Interviewer: Our target is an oxidoreductase, and the starting 68-residue minibinder covers an exposed strand, neighbouring helices and the loops beside them.

Target: MASIIKNRAIVNDDWTLVRPAEDGSLPAVNELPAGKVLVPLALWQAARDALVASRGADELGVWLAPDSEPADIAGDLDKLALIAVDFPVFRDGRGYSIGRLLRERYGYKGELRAIGDVLRDQVRLMFRCGFDAFAVREDKDIADAIKAFDDFTVQYQGAFDEPSPLFRRRAPLSASSACAKVSA

Starting binder: GVEIIEIEVYIYKDKDDEDYLNLDIDAYIRREGEDEKTRFTFKVLNDDDREEDILLFILITIRYLRNQ

Designer: Every structure and every change in binding here is predicted, not measured.

Interviewer: The first trial combines V9L, F40I and D49N. Binder V9 pairs backbones with target A180, F40 rests against target F90 and R91, and D49 forms a salt bridge with target R100. Is this likely to harm binding?

Designer: No, likely neutral, so the starting design stays. The binder shifts and L9 adds contact with target A180, perhaps offsetting the lost bridge and I40's slighter contact.

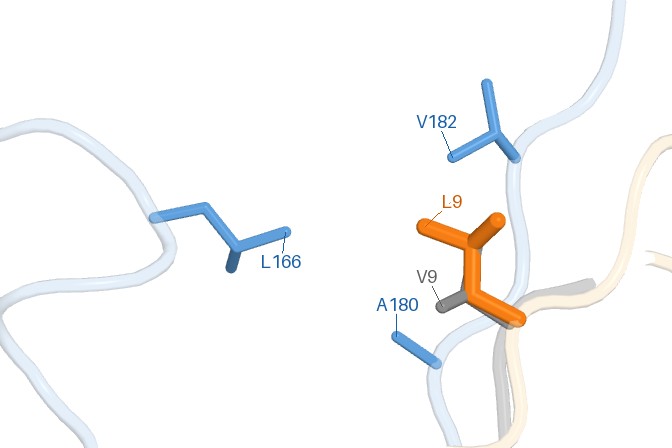
V9L near target L166, A180 and V182, with the old side chain gray, the new orange and target residues blue. In every panel, a dashed line is a polar contact in that particular model; the discussion ignores those that don't recur across predictions.

Interviewer: How do Y12R, T41P and L55A affect predicted recognition? The original residues touch target S177, the R91 and G93 backbone, and F160, respectively.

Designer: Predicted recognition suffers, and no reliable placement emerges. Proline lacks a backbone NH and may disrupt strand pairing, though any of these mutations could be responsible.

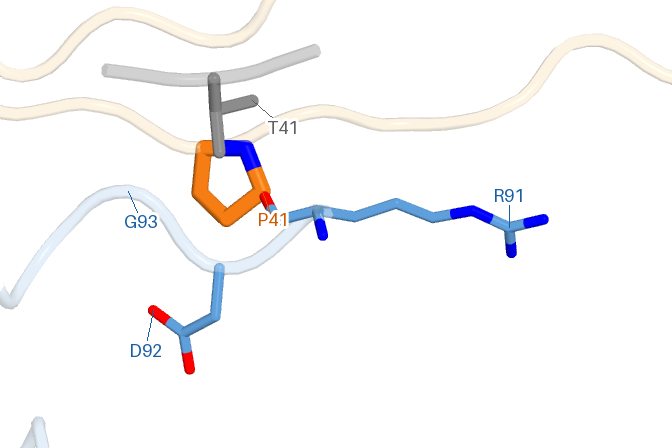
T41P near target R91, D92 and G93.

Interviewer: Are K43D, L45E and R50Y expected to improve binding? K43's backbone hydrogen-bonds to target S97, L45 touches target R100, and R50 has no lasting contact.

Designer: No, predicted binding declines. The binder's position is too uncertain for contacts to explain why.

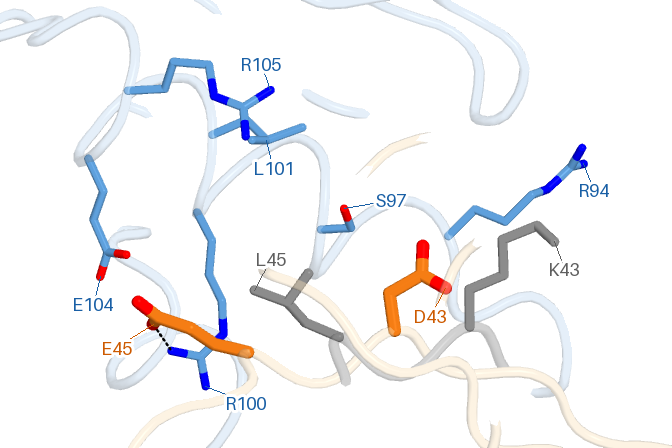
L45E and K43D near target R94, S97, R100, L101, E104 and R105.

Interviewer: With K43Y alone, at that same S97 contact on the target, is the design predicted to bind better or worse?

Designer: Better; predicted binding improves, making it the best design so far. Y43 keeps the backbone bond and lies against target R94 and S97. Its broad ring probably covers this surface better than flexible lysine.

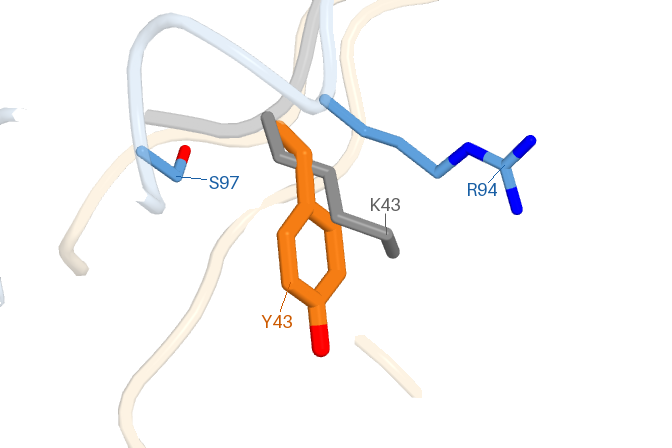
K43Y near target R94 and S97.

Interviewer: What do D47F and I60L do? D47 has no stable partner, while helix residue I60 touches target F90, D121 and Q122.

Designer: Decline, as modelled. F47 reaches target Y96, S97 and L125, but L60 leaves target F90 and Q122 as the binder moves. The rearrangement may cost more than it gains.

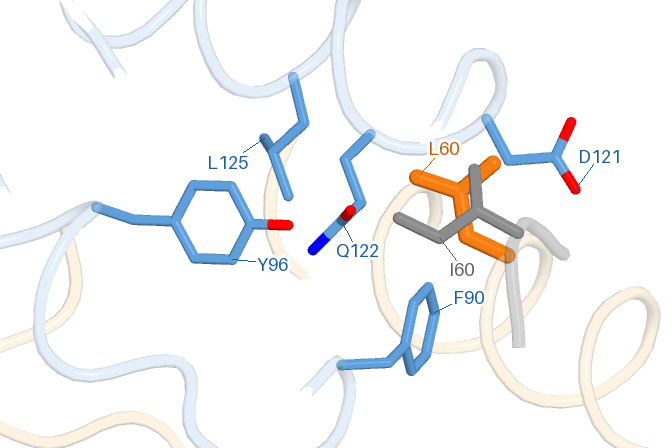
I60L near target F90, Y96, D121, Q122 and L125.

Interviewer: I5 skims target S183 and A184, F42 contacts target Y96 and L125, and D47 remains unpartnered. True or false: I5E, F42A and D47F together weaken predicted binding.

Designer: False; predicted binding improves, and we keep all three. A42 meets target R91, and Y43 pairs with that residue's backbone, while E5 and F47 make only glancing contact. Removing the ring at 42 may let the strand reseat, but no mutation is isolated.

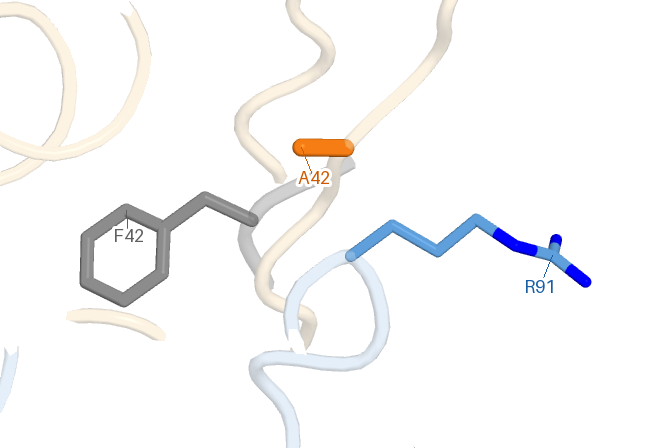
F42A near target R91, with the old binder laid onto the new pose.

Interviewer: Are L45Y and I60L likely to be harmful? L45 now touches target R94 and bonds through its backbone to target S97; I60 meets target F90, D121, Q122 and L125.

Designer: No, likely beneficial, and both carry forward. Y45 keeps the same partners, and L60 this time retains target F90. Leucine's fit may depend on its surroundings, although the contacts don't explain the gain.

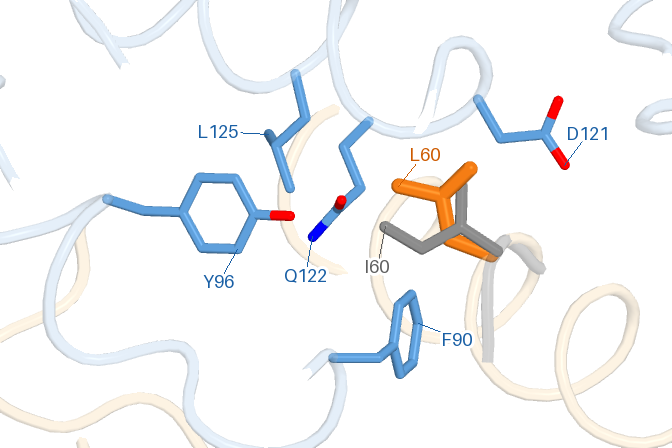
I60L near target F90, Y96, D121, Q122 and L125, with the old binder laid onto the new pose.

Interviewer: How does modelled recognition respond to E6R, Y20L and Y45R? E6 bridges to target K181, Y20 lies against target L101 and R105, and Y45 holds target R94 and S97.

Designer: Predicted recognition improves, giving a new best design so far. R6 loses the bridge, L20 keeps only target L101, and R45 preserves its predecessor's contacts. The binder resettles and F47's backbone bonds to target S97, which may outweigh the losses.

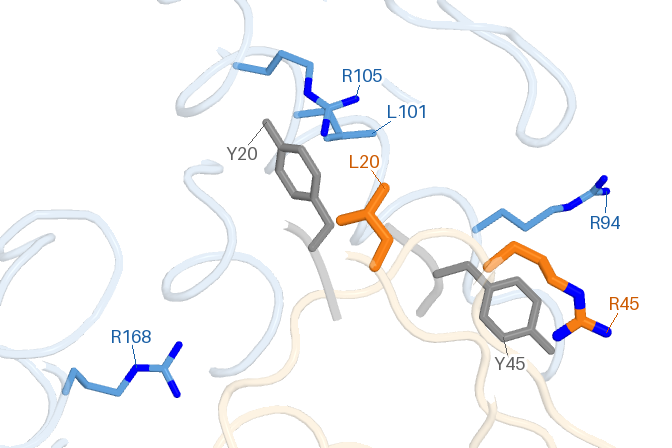
Y45R and Y20L near target R94, L101, R105 and R168.

Interviewer: Do A42V and Y64H improve on that? A42 touches target R91, and Y64 touches target F90 and L119.

Designer: No, predicted binding declines sharply. V42 adds target F90, but H64 loses target L119, and binder T41, F47 and D48 lose polar contacts. Smaller, more polar histidine may cover this hydrophobic patch poorly, or valine may disturb the strand.

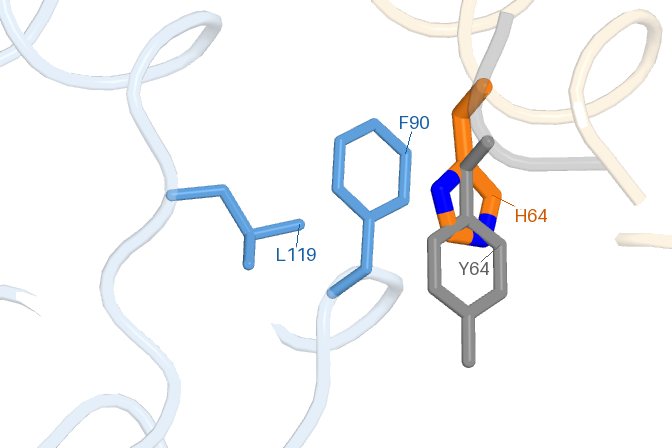
Y64H near target F90 and L119.

Interviewer: With D17S, Y43F and L60M, is the design predicted to bind better or worse? D17 bridges to target R105, Y43 lines target R91 through R94 and hydrogen-bonds to D92 there, and L60 meets target F90, D121 and L125.

Designer: Worse; predicted binding drops. M60 reaches more of the target, but the R105 bridge and D92 bond vanish, as does F47's bond to target S97. Extra packing apparently cannot replace them.

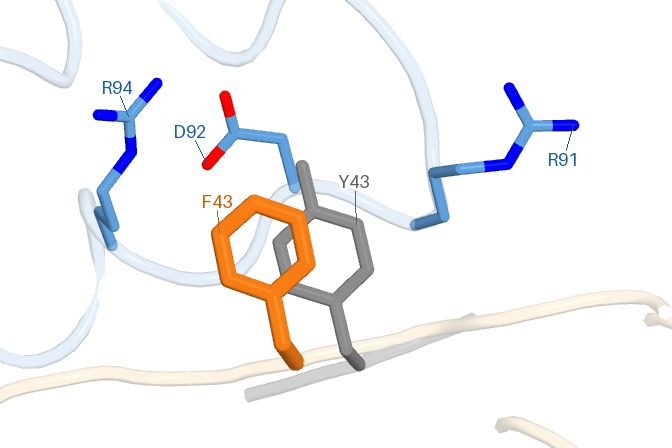
Y43F near target R91, D92 and R94.

Interviewer: I11 pairs backbones with target A178. What is the consequence of I11L?

Designer: None, as predicted, so we keep isoleucine. L11 has no persistent contact, suggesting this end of the pairing contributes little.

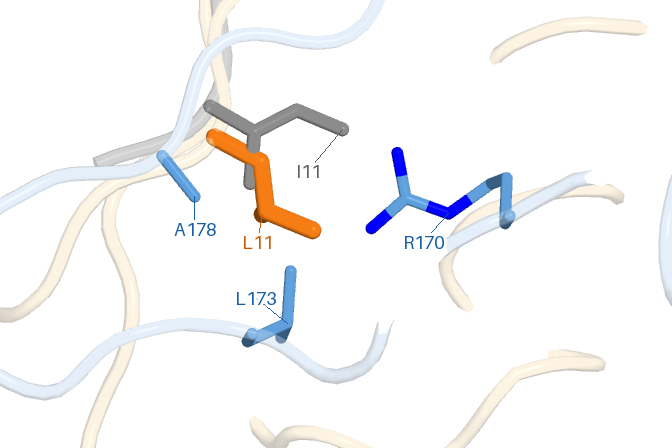
I11L near target R170, L173 and A178.

Interviewer: T41 hydrogen-bonds to target R91, Y43 to target D92, and D49 grazes target P172 and L173. True or false: T41I, Y43F and D49E weaken computed binding.

Designer: True, predicted binding is far weaker. Both hydrogen bonds disappear, as does F47's to target S97, and E49 finds no partner. The hydroxyls probably matter on this charged loop, though neither is removed alone.

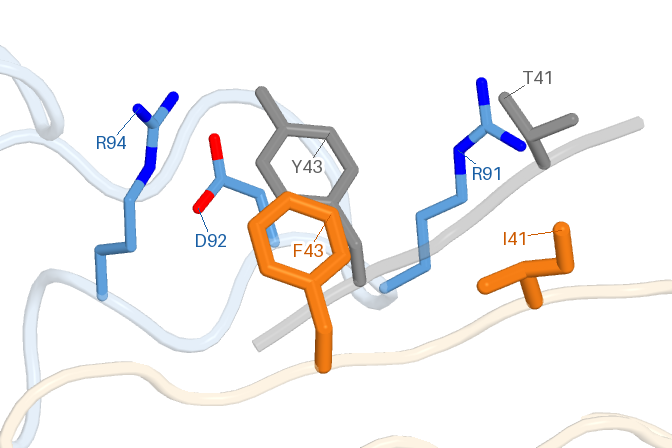
Y43F and T41I near target R91, D92 and R94.

Interviewer: Are Y12K and D49N likely to be harmful? Y12 now has no regular contact, and D49 has only that grazing one.

Designer: No, likely neutral, and neither is kept. Neither new residue engages the target, so these positions seem peripheral.

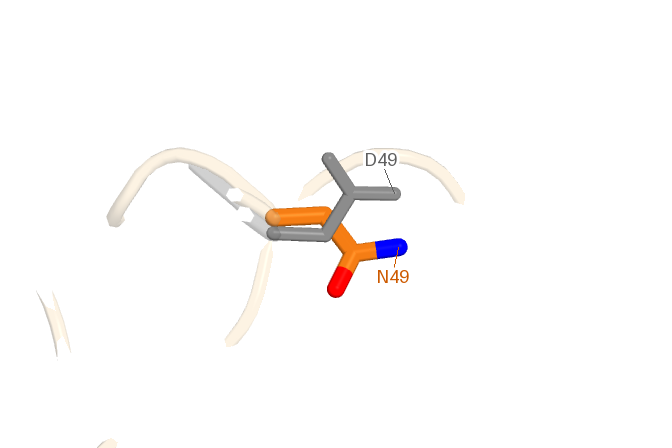
D49N, with the old binder laid onto the new pose and no target residue close enough to draw.

Interviewer: What do K13P, R45I and E52D do to modelled recognition? K13 has no steady partner, R45 holds target R94 and S97, and E52 rests against target R128.

Designer: Predicted recognition suffers badly. I45 keeps its partners, but shorter D52 scarcely reaches target R128, and binder R6 approaches the like-charged target K181. Proline may also distort the binder's first strand, so the cause is uncertain.

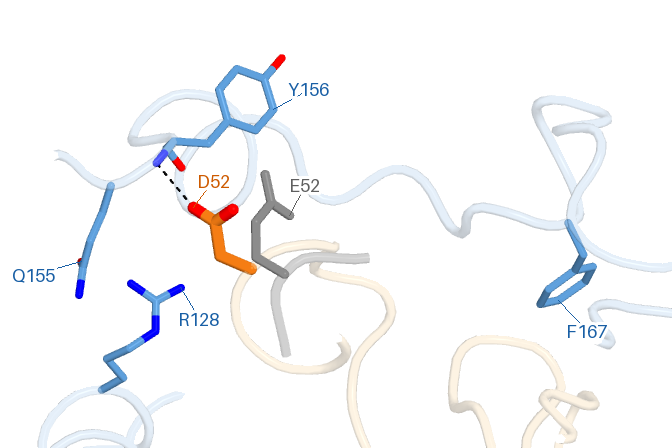
E52D near target R128, Q155, Y156 and F167.

Interviewer: Are F40K and V44L expected to improve binding? F40 lies against target R91, and V44 against target G93.

Designer: No, predicted binding declines. L44 adds target Y96, but K40 loses contact, and the displaced binder gives up F47's bond to target S97 and L60's contact with target F90. Lysine may be unwelcome beside arginine, or leucine too bulky.

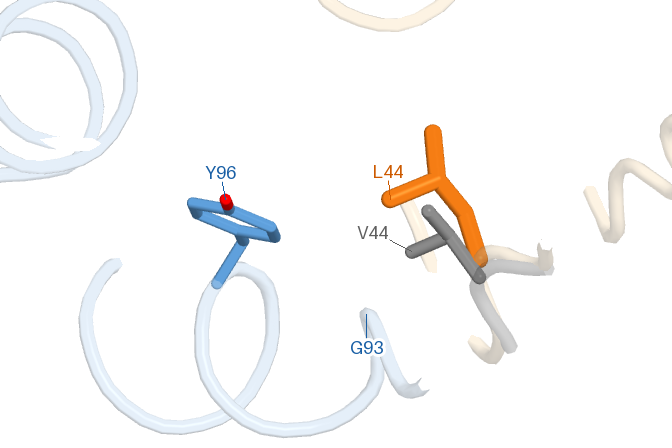
V44L near target G93 and Y96, with the old binder laid onto the new pose.

Interviewer: Which design is best overall?

Designer: The one from trial 8, carrying I5E, E6R, Y20L, F42A, K43Y, L45R, D47F and I60L. Its modelled interface is confident, and it is predicted to bind far better than the start.

Final binder: GVEIERIEVYIYKDKDDEDLLNLDIDAYIRREGEDEKTRFTAYVRNFDDREEDILLFILLTIRYLRNQ

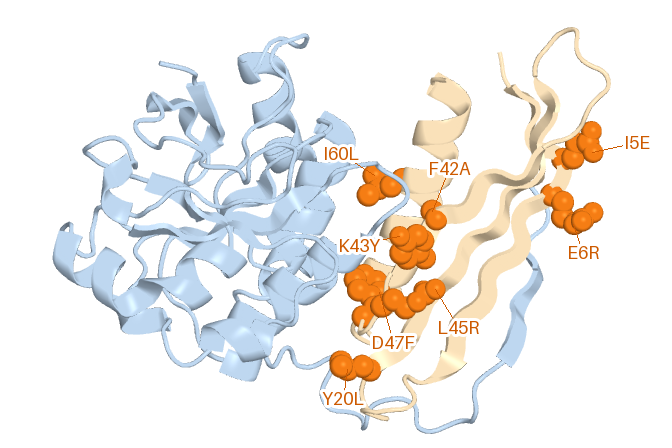
The final complex, with the target pale blue, the binder pale orange and side chains differing from the start as orange spheres.

Interviewer: What does this target want from a binder?

Designer: The predictions favor backbone pairing with target A180 and V182, plus a strand and loop following target R91 through S97. There, tyrosine at binder 43 has the clearest support. Evidence from combined mutations also favors F40's ring, T41's hydroxyl and small residues at 42 and 44.

On the binder's helix, hydrophobic L56, F57, L60 and Y64 cover the patch formed by target F90, Y96, L119 and L125. Acidic D17, D48, E52 and D53 suit target R105, R100 and R128 around it.

The predictions discourage prolines in the strands, removing the hydroxyls at binder 41 and 43, shortening E52 or Y64, and added bulk that disturbs the backbone bonds to target S97.